The target was a CENP-V/GFA domain-containing protein from the Telluria group.

Target sequence: MLKGSCLCGGVVYHADGKVRDASHCYCTMCQKGHGAGAGSYVNVGNAGLTYERGAELVTEFASSEAGRRGFCRVCGSTLYWRSTREPDNIAIALGTLEPEYDGPVQRELYTDTKPAWLPKA

Starting antibody Fv, with VH and VL each numbered sequentially: VH: QITLKESGPTLVKPTQTLTLTCTFSGFSLSDEFVEVSWIRQPPGKALEWLASISWDGYKSYNPSLKSRLTVTKDTSKNQVVLTMTNMDPVDTATYYCARLFSYGKFYWGQGTLVTVSS VL: DIQMTQSPSSLSTSVGDRVTITCRASQDIYEFLAWYQQKPGKAPKLLIYDADSLASGVASRFSGSGSGTDFTFTISSLQPEDVATYFCQQYLTQYITFGQGTKLEIK

Predicted starting complex, target first:
């Protein structure tokens, strides 16, 4: 079971689904969405998030026809990405997990747009 | 329901340029993290990836064929177009468009045989 | 470039036999490997994804195992309709590669 919260603590969640994999995504949409060199996610199946607190603070941005990026509207923390076409998966932002994610991060996606200011592997 | 279908000429002469169109439904290339790929299979041989194009317009090419390939999209028509220059009889193959980069949601077109001969 | 080496290249066995096919990746691909069945004149049909997950609507006699570089595909009891060519595919990145294929026949 994964647990997490936003920066302000207003949103607290857990996820009971099966962990599938984790990744760093270097596409420009993830860079802009996080204000960072990448979006870092763990993919979880079969339940989405269960909110212990602050479900009403979660706002979704429709980043594409099917893409939804959930964030806390109070502090701006990015919480997840999901596709309306794949309702059995949610990609949880690794930085919101408490305790920190300790599993493998298997994939590096869209590395051709990895910012030059990030360290080389 | 996701479907993809290849269309274009079935016979091409050596040195000509092949243009194939993939028309798809049930998804959009405006949906993030969606890619459409082109794959070919010469008769009796292994599948070979050719090119992909993503929702954000990023294009990937097989390095051994990159100088001959162009992939483009028309998101409003749900189409992806592959162009391959300087065709040769060794390029005779069934050409597929597909989605092959998602969690168990892999989809293939039915394929179109392209024969390159005089 | 990630090379997939598949073996055997062909296999002839009897109905009811257990069939085993292997793929080896030239580098660690974790679990990002799929298995396909392809019959003549048809597009590949996905059987297994993520090394060991059965695709929707696929018979339970098909299974996969492995991670990292070594992967195994198994048919627990061969049926007549299983005559086909079988391929593996890696999808660690968008630079997708395929195994050479294994032609499966019945004696």
């Amino acid at each position: 079971m994964l647990k997490g919260s936003c920066l302000c603590g207003g949103v607290v969640y857990h996820a009971d689904g099966k962990v599938r994999d984790a990744s760093h995504c270097y596409c420009t949409m993830c860079q802009k969405g996080h204000g960072a060199g990448a979006g870092s996610y763990v993919n979880v199946g079969n339940a989405g998030l269960t909110y212990e607190r602050g479900a009403e603070l979660v706002t979704e941005f429709a980043s594409s026809e099917a893409g939804r990026r959930g964030f806390c509207r109070v502090c701006g923390s990015t919480l997840y990405w999901r596709s309306t076409r794949e309702p059995d998966n949610i990609a949880i932002a690794l930085g919101t997990l408490e305790p920190e994610y300790d599993g493998p991060v298997q994939r590096e996606l869209y590395t051709d747009t990895k910012p030059a200011w990030l360290p080389k592997a | 329901q996701i479907t993809l279908k290849e269309s274009g000429p079935t016979l091409v002469k050596p040195t000509q340029t092949l243009t194939l169109t993939c028309t798809f439904s049930g998804f959009s290339l405006s949906d993030e993290f969606v890619e459409v790929s082109w794959i070919r299979q010469p008769p009796g041989k292994a599948l070979e990836w050719l090119a992909s194009i993503s929702w954000d317009g990023y294009k990937s090419y097989n390095p051994s064929l990159k100088s001959r390939l162009t992939v483009t999209k028309d998101t409003s028509k749900n189409q992806v177009v592959l162009t391959m220059t300087n065709m040769d009889p060794v390029d005779t193959a069934t050409y597929y468009c597909a989605r092959l980069f998602s969690y168990g949601k892999f989809y293939w077109g039915q394929g179109t045989l392209v024969t390159v001969s005089s | 470039d990630i090379q997939m080496t598949q073996s055997p290249s062909s296999l002839s066995t009897s109905v009811g036999d257990r069939v085993t096919i292997t793929c080896r990746a030239s580098q660690d691909i974790y679990e990002f490997l799929a298995w396909y069945q392809q019959k003549p004149g048809k597009a590949p049909k996905l059987l297994i994804y993520d090394a060991d997950s059965l695709a929707s609507g696929v018979a339970s006699r098909f299974s996969g195992s492995g991670s990292g570089t070594d992967f195994t595909f198994t048919i627990s009891s061969l049926q007549p309709e299983d005559v086909a060519t079988y391929f593996c595919q890696q999808y660690l990145t968008q630079y997708i590669t395929f195994g050479q294929g294994t032609k499966l026949e019945i004696k």

All structures and effects on binding were computed, not measured, and reflect how a structure prediction model judged each interface.

## Design 1: VH D31L

VH D31L was predicted to impair binding severely. In CDR-H1, VH Asp31 had formed a salt bridge with target Arg85 and a hydrogen bond to the backbone of target Ala66, despite the like charge of target Glu65 nearby. A leucine side chain can make neither bond, and the variant could not be placed reliably on the target.

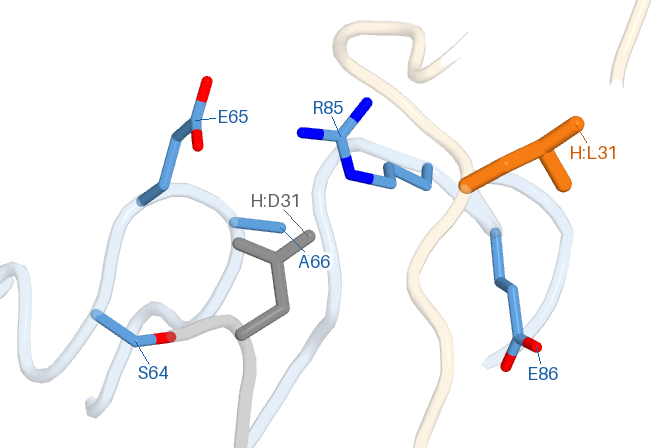
VH D31L laid onto the parent pose near target Glu65, Ala66 and Arg85, with the old side chain gray, the new one orange and target residues blue. Dashes in these pictures mark polar contacts in a single prediction; the text follows the consensus of the predictions, so the two can differ.

## Design 2: VH D31Q

VH D31Q was computed to be strongly unfavorable and gave no dependable binding mode. Glutamine can form hydrogen bonds but is longer than aspartate and uncharged. Together with the leucine result, this suggested that the site needed aspartate's charge, its short reach, or both.

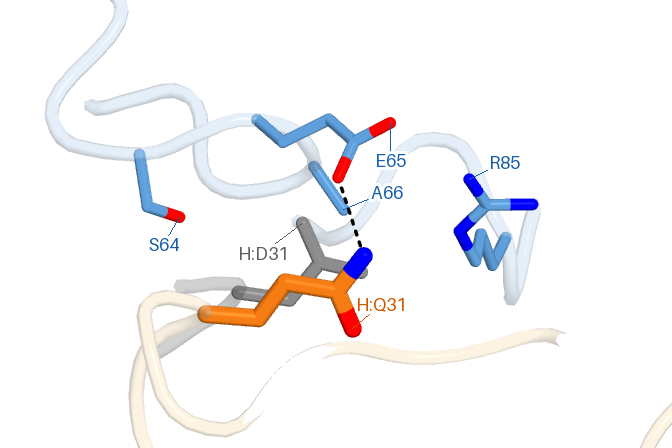
VH D31Q beside target Ser64, Glu65, Ala66 and Arg85.

## Design 3: VL L92P

VL L92P was predicted to be neutral. In CDR-L3, the leucine had only grazed target Gln106, Arg107 and Leu109, which may explain why a proline with no persistent contact was tolerated. The neighboring VL Tyr91 lost its backbone hydrogen bond to target Arg107 at no evident cost. The starting design remained the parent sequence.

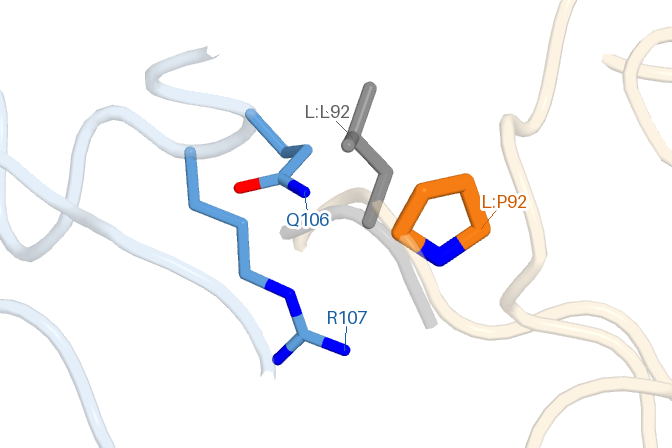
VL L92P near target Gln106 and Arg107.

## Design 4: VH Y58H/S102F/Y103F

VH Y58H/S102F/Y103F was predicted to improve binding and became the parent sequence. In CDR-H2, VH His58 preserved the tyrosine's packing and hydrogen bond with target Asp112. In CDR-H3, VH Phe102 traded the serine's hydrogen bond to target Glu86 for packing against target Trp81 and Leu109 and a backbone hydrogen bond to target Arg107. VH Phe103 gave up the tyrosine's hydrogen bonds to target Asp21 and Asn43 and lay against target Glu86 and Asn89. VH Lys105 also gained a salt bridge with target Glu86.

Covering the target's nonpolar side chains plausibly helped, but no substitution was tested alone.

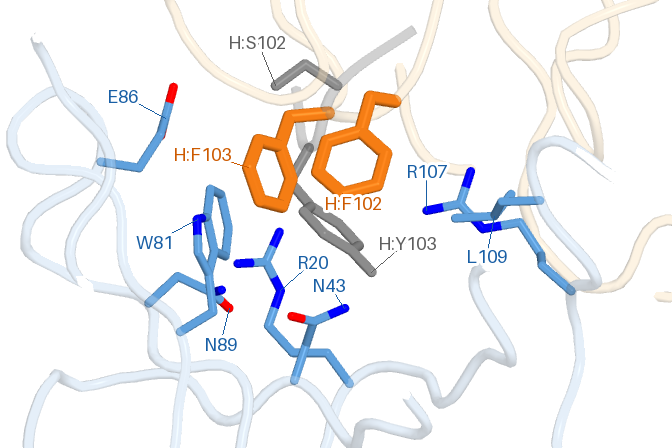
VH S102F/Y103F among target Asn43, Trp81, Glu86, Asn89, Arg107 and Leu109.

## Design 5: VL F32L

Predicted affinity was higher with VL F32L, which was carried forward. The smaller CDR-L1 side chain retained contact with target Asp21 and Arg107 but no longer met target Gln106. Elsewhere, VH Arg99 gained a salt bridge with target Glu86, VH His58 reached target Tyr110, and the backbone hydrogen bond to target Arg107 passed from VH Phe102 to VH Phe101. Leucine may have let the neighboring loops settle more favorably, although CDR-H3 also lost some packing.

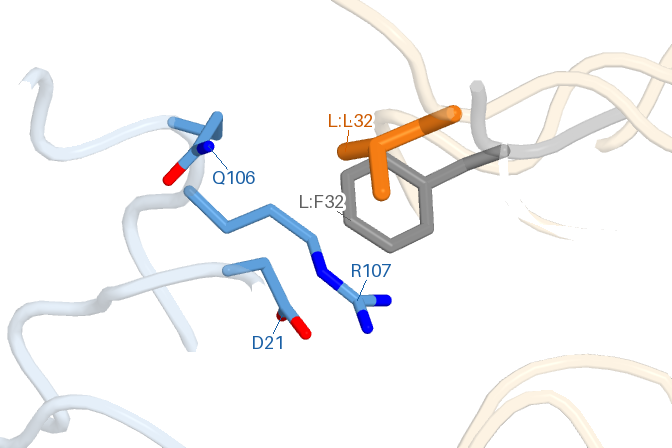
VL F32L beside target Asp21, Gln106 and Arg107.

## Design 6: VH E32I

VH E32I was predicted to be highly deleterious. The CDR-H1 glutamate had formed a salt bridge with target Arg69 and hydrogen bonds with target Ser63, Ser64 and Trp81. No reliable complex emerged with isoleucine, probably because a nonpolar side chain left this cluster of donors without a partner.

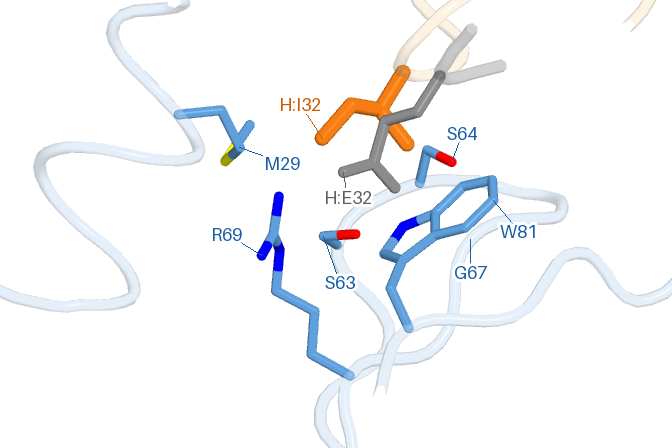
VH E32I among target Met29, Ser63, Ser64, Arg69 and Trp81.

## Design 7: VH G104F

VH G104F left predicted affinity essentially unchanged and was not retained. Like glycine, phenylalanine at this CDR-H3 position only brushed target Arg20, so the ring added little direct contact. Changes elsewhere were mixed: VH Phe101, for example, gained contact with target Trp81 but lost its backbone hydrogen bond to target Arg107.

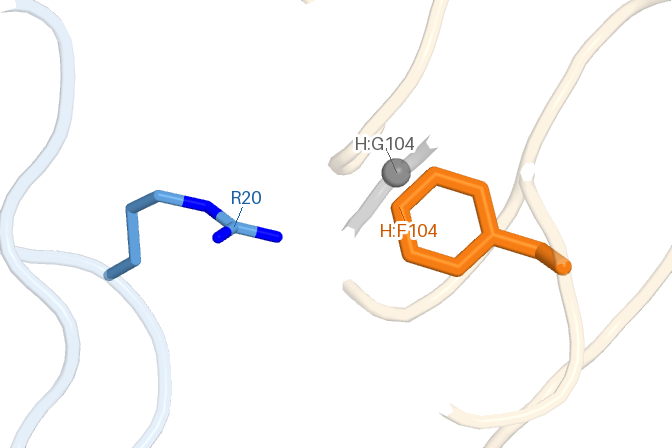
VH G104F near target Arg20, with the parent binder laid onto the new pose.

## Design 8: VL Y30I

The VL Y30I variant was predicted to bind worse. The CDR-L1 tyrosine had rested against target Pro104 and Gln106, whereas isoleucine reached only the latter. VH Phe101 also lost its contacts with target Arg107 and Leu109. The broad ring may have steadied this side of the interface, and a new salt bridge between VL Glu31 and target Lys18 apparently did not compensate.

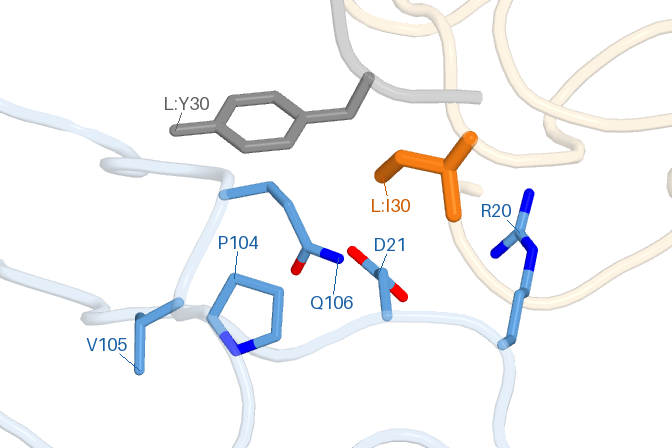
VL Y30I near target Pro104, Val105 and Gln106.

## Design 9: VH E32F/F103K with VL Y30L

Combining VH E32F/F103K with VL Y30L was computed to be very unfavorable, and the binder's placement became uncertain. The substitutions removed the VH Glu32 carboxylate, the VH Phe103 ring that had met target Trp81 and Glu86, and the VL Tyr30 ring beside target Pro104. Their effects could not be separated, although design 6 suggested that losing the glutamate could have sufficed.

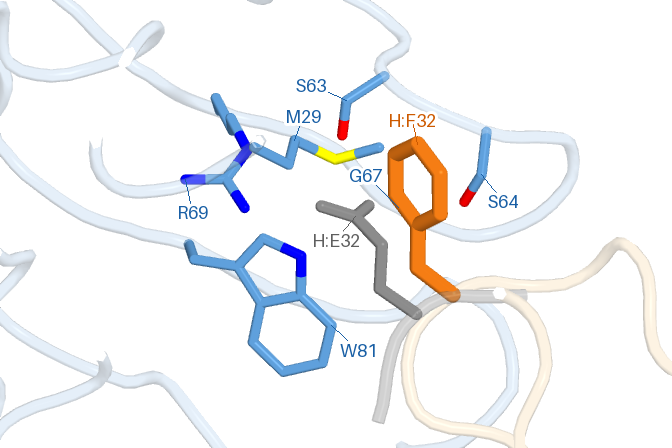
VH E32F laid onto the parent pose among target Ser63, Ser64, Arg69 and Trp81.

## Design 10: VH D56E

VH D56E was predicted to be beneficial and entered the parent sequence. The CDR-H2 aspartate had made only marginal contact with target Cys27 and Tyr110. Glutamate packed against target Cys27 and Thr28 and formed hydrogen bonds to the target's Thr28 side chain and Thr28 and Met29 backbone. The extra methylene probably brought the carboxylate within reach of the start of a short helix, where exposed amides suit a negative charge. VH His58 meanwhile lost its hydrogen bond to target Asp112.

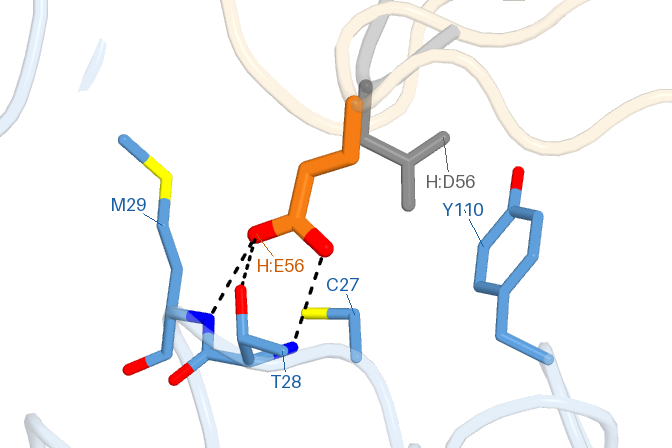
VH D56E beside target Cys27, Thr28, Met29 and Tyr110.

## Design 11: VH W55Q

VH W55Q was computed to be neutral and was not kept. The CDR-H2 tryptophan had lain against target Cys27 and Tyr110, while glutamine merely skimmed target Met29. Either the large ring contributed little, or new hydrogen bonds from VH Asp31 to target Ser64 and Glu65 helped offset its loss.

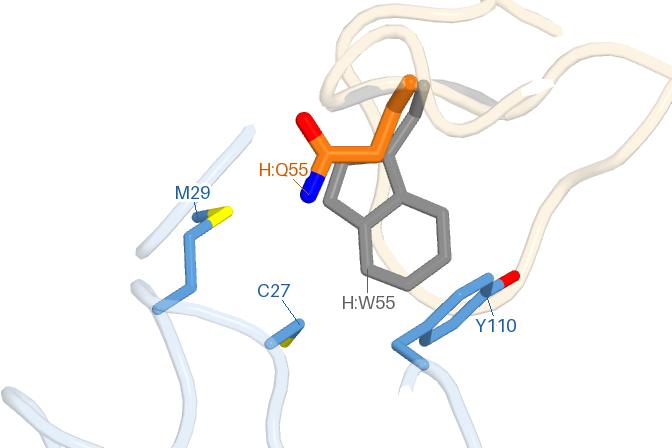
VH W55Q near target Cys27, Met29 and Tyr110.

## Design 12: VL L92D

Predicted affinity was lower with VL L92D. In this parent, the leucine packed against target Gln106; aspartate scarcely reached it and formed no salt bridge with target Arg107. Target Arg20 also lost its bonds to VL Asp50 and the VH Phe103 backbone. Because proline had been tolerated, albeit in an earlier parent, an unpaired charge seemed a likelier cause than the loss of leucine itself.

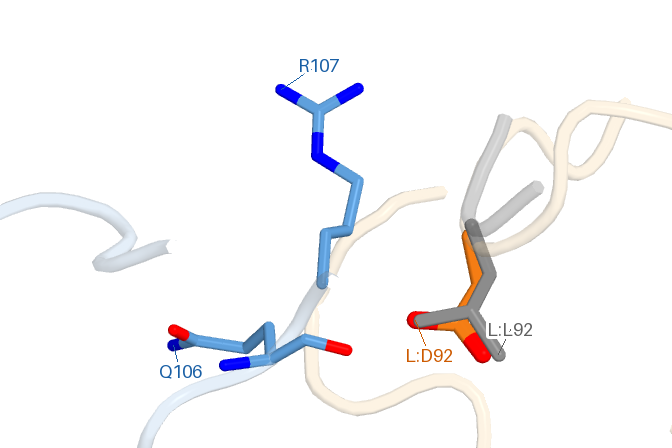
VL L92D beside target Gln106 and Arg107.

## Design 13: VL Q94L

The VL Q94L variant was predicted to bind about as well as the parent sequence, which stayed in place. The CDR-L3 glutamine had lacked a stable contact, whereas leucine reached target Tyr110. VH His58 also switched its hydrogen bond from target Thr113 to Asp112 and left target Cys27, possibly offsetting the added packing.

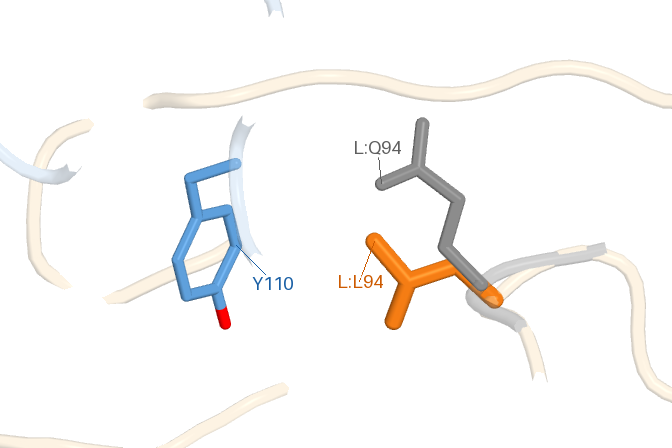
VL Q94L beside target Tyr110.

## Design 14: VH S30D

VH S30D had no appreciable predicted effect and was not adopted. Both side chains made only glancing contact with target Ser64, suggesting that this CDR-H1 position was too peripheral for an added charge to matter.

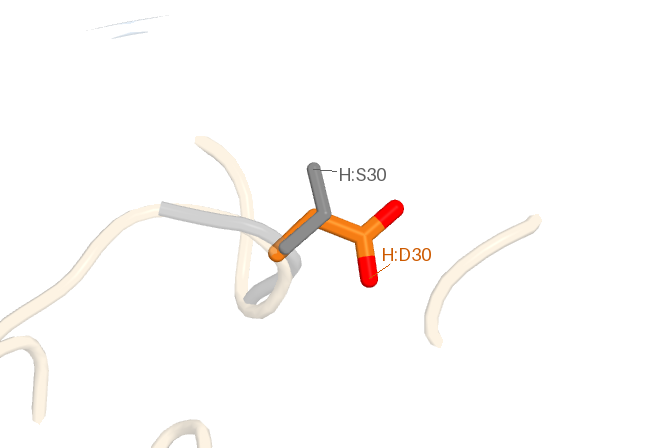
VH S30D, with no target residue close enough to be drawn.

## Design 15: VH W55F

VH W55F was predicted to be neutral, leaving the parent sequence unchanged. Phenylalanine preserved the packing against target Cys27 and Tyr110 and added target Met29. Since glutamine had also been tolerated, the position appeared not to depend on an aromatic ring.

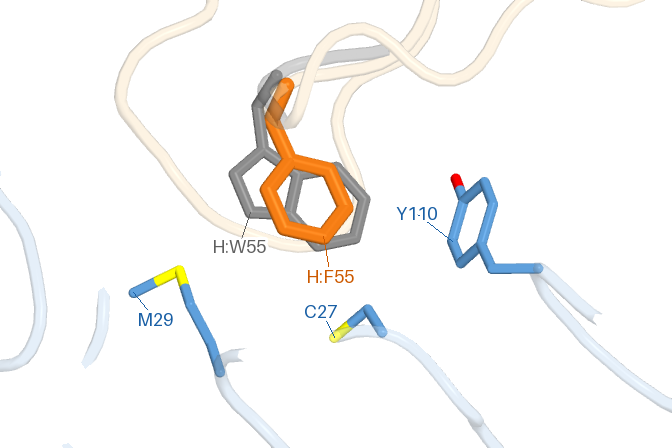
VH W55F against target Cys27, Met29 and Tyr110.

## Final design and target preferences

Design 10 was the best overall, carrying VH D56E/Y58H/S102F/Y103F and VL F32L. It was predicted to bind far better than the starting design, and its interface was modelled with confidence.

Final sequence: VH: QITLKESGPTLVKPTQTLTLTCTFSGFSLSDEFVEVSWIRQPPGKALEWLASISWEGHKSYNPSLKSRLTVTKDTSKNQVVLTMTNMDPVDTATYYCARLFFFGKFYWGQGTLVTVSS VL: DIQMTQSPSSLSTSVGDRVTITCRASQDIYELLAWYQQKPGKAPKLLIYDADSLASGVASRFSGSGSGTDFTFTISSLQPEDVATYFCQQYLTQYITFGQGTKLEIK

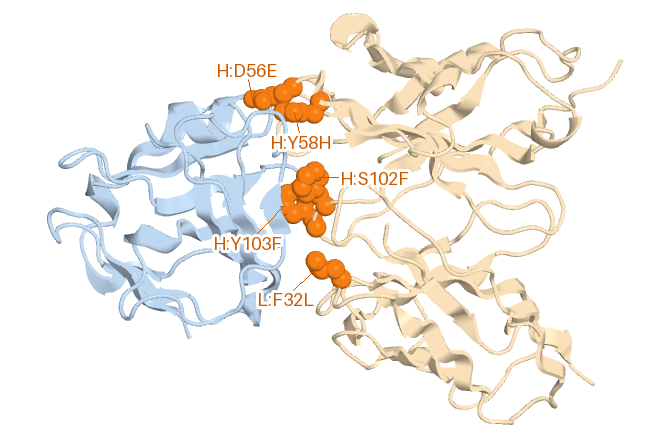
The final complex, with the target pale blue, the binder pale orange and the side chains that differ from the start as orange spheres.

The predictions favored precisely placed carboxylates: VH Asp31 for target Arg85 and Ala66, VH Glu32 for target Arg69, Ser63, Ser64 and Trp81, and VH Glu56 for the target helix at Thr28 and Met29. They also favored VH Phe102 and Phe103, tested together with VH His58, against the surface around target Trp81, Leu109 and Tyr110. Near target Pro104 to Arg107, tyrosine was preferred to isoleucine at VL 30, and leucine to phenylalanine at VL 32.

The substitutions tried at VH 30, 55 and 104 and at VL 94 made little predicted difference. The predictions argued against aspartate at VL 92 and, most strongly, against uncharged replacements for VH Asp31 or Glu32.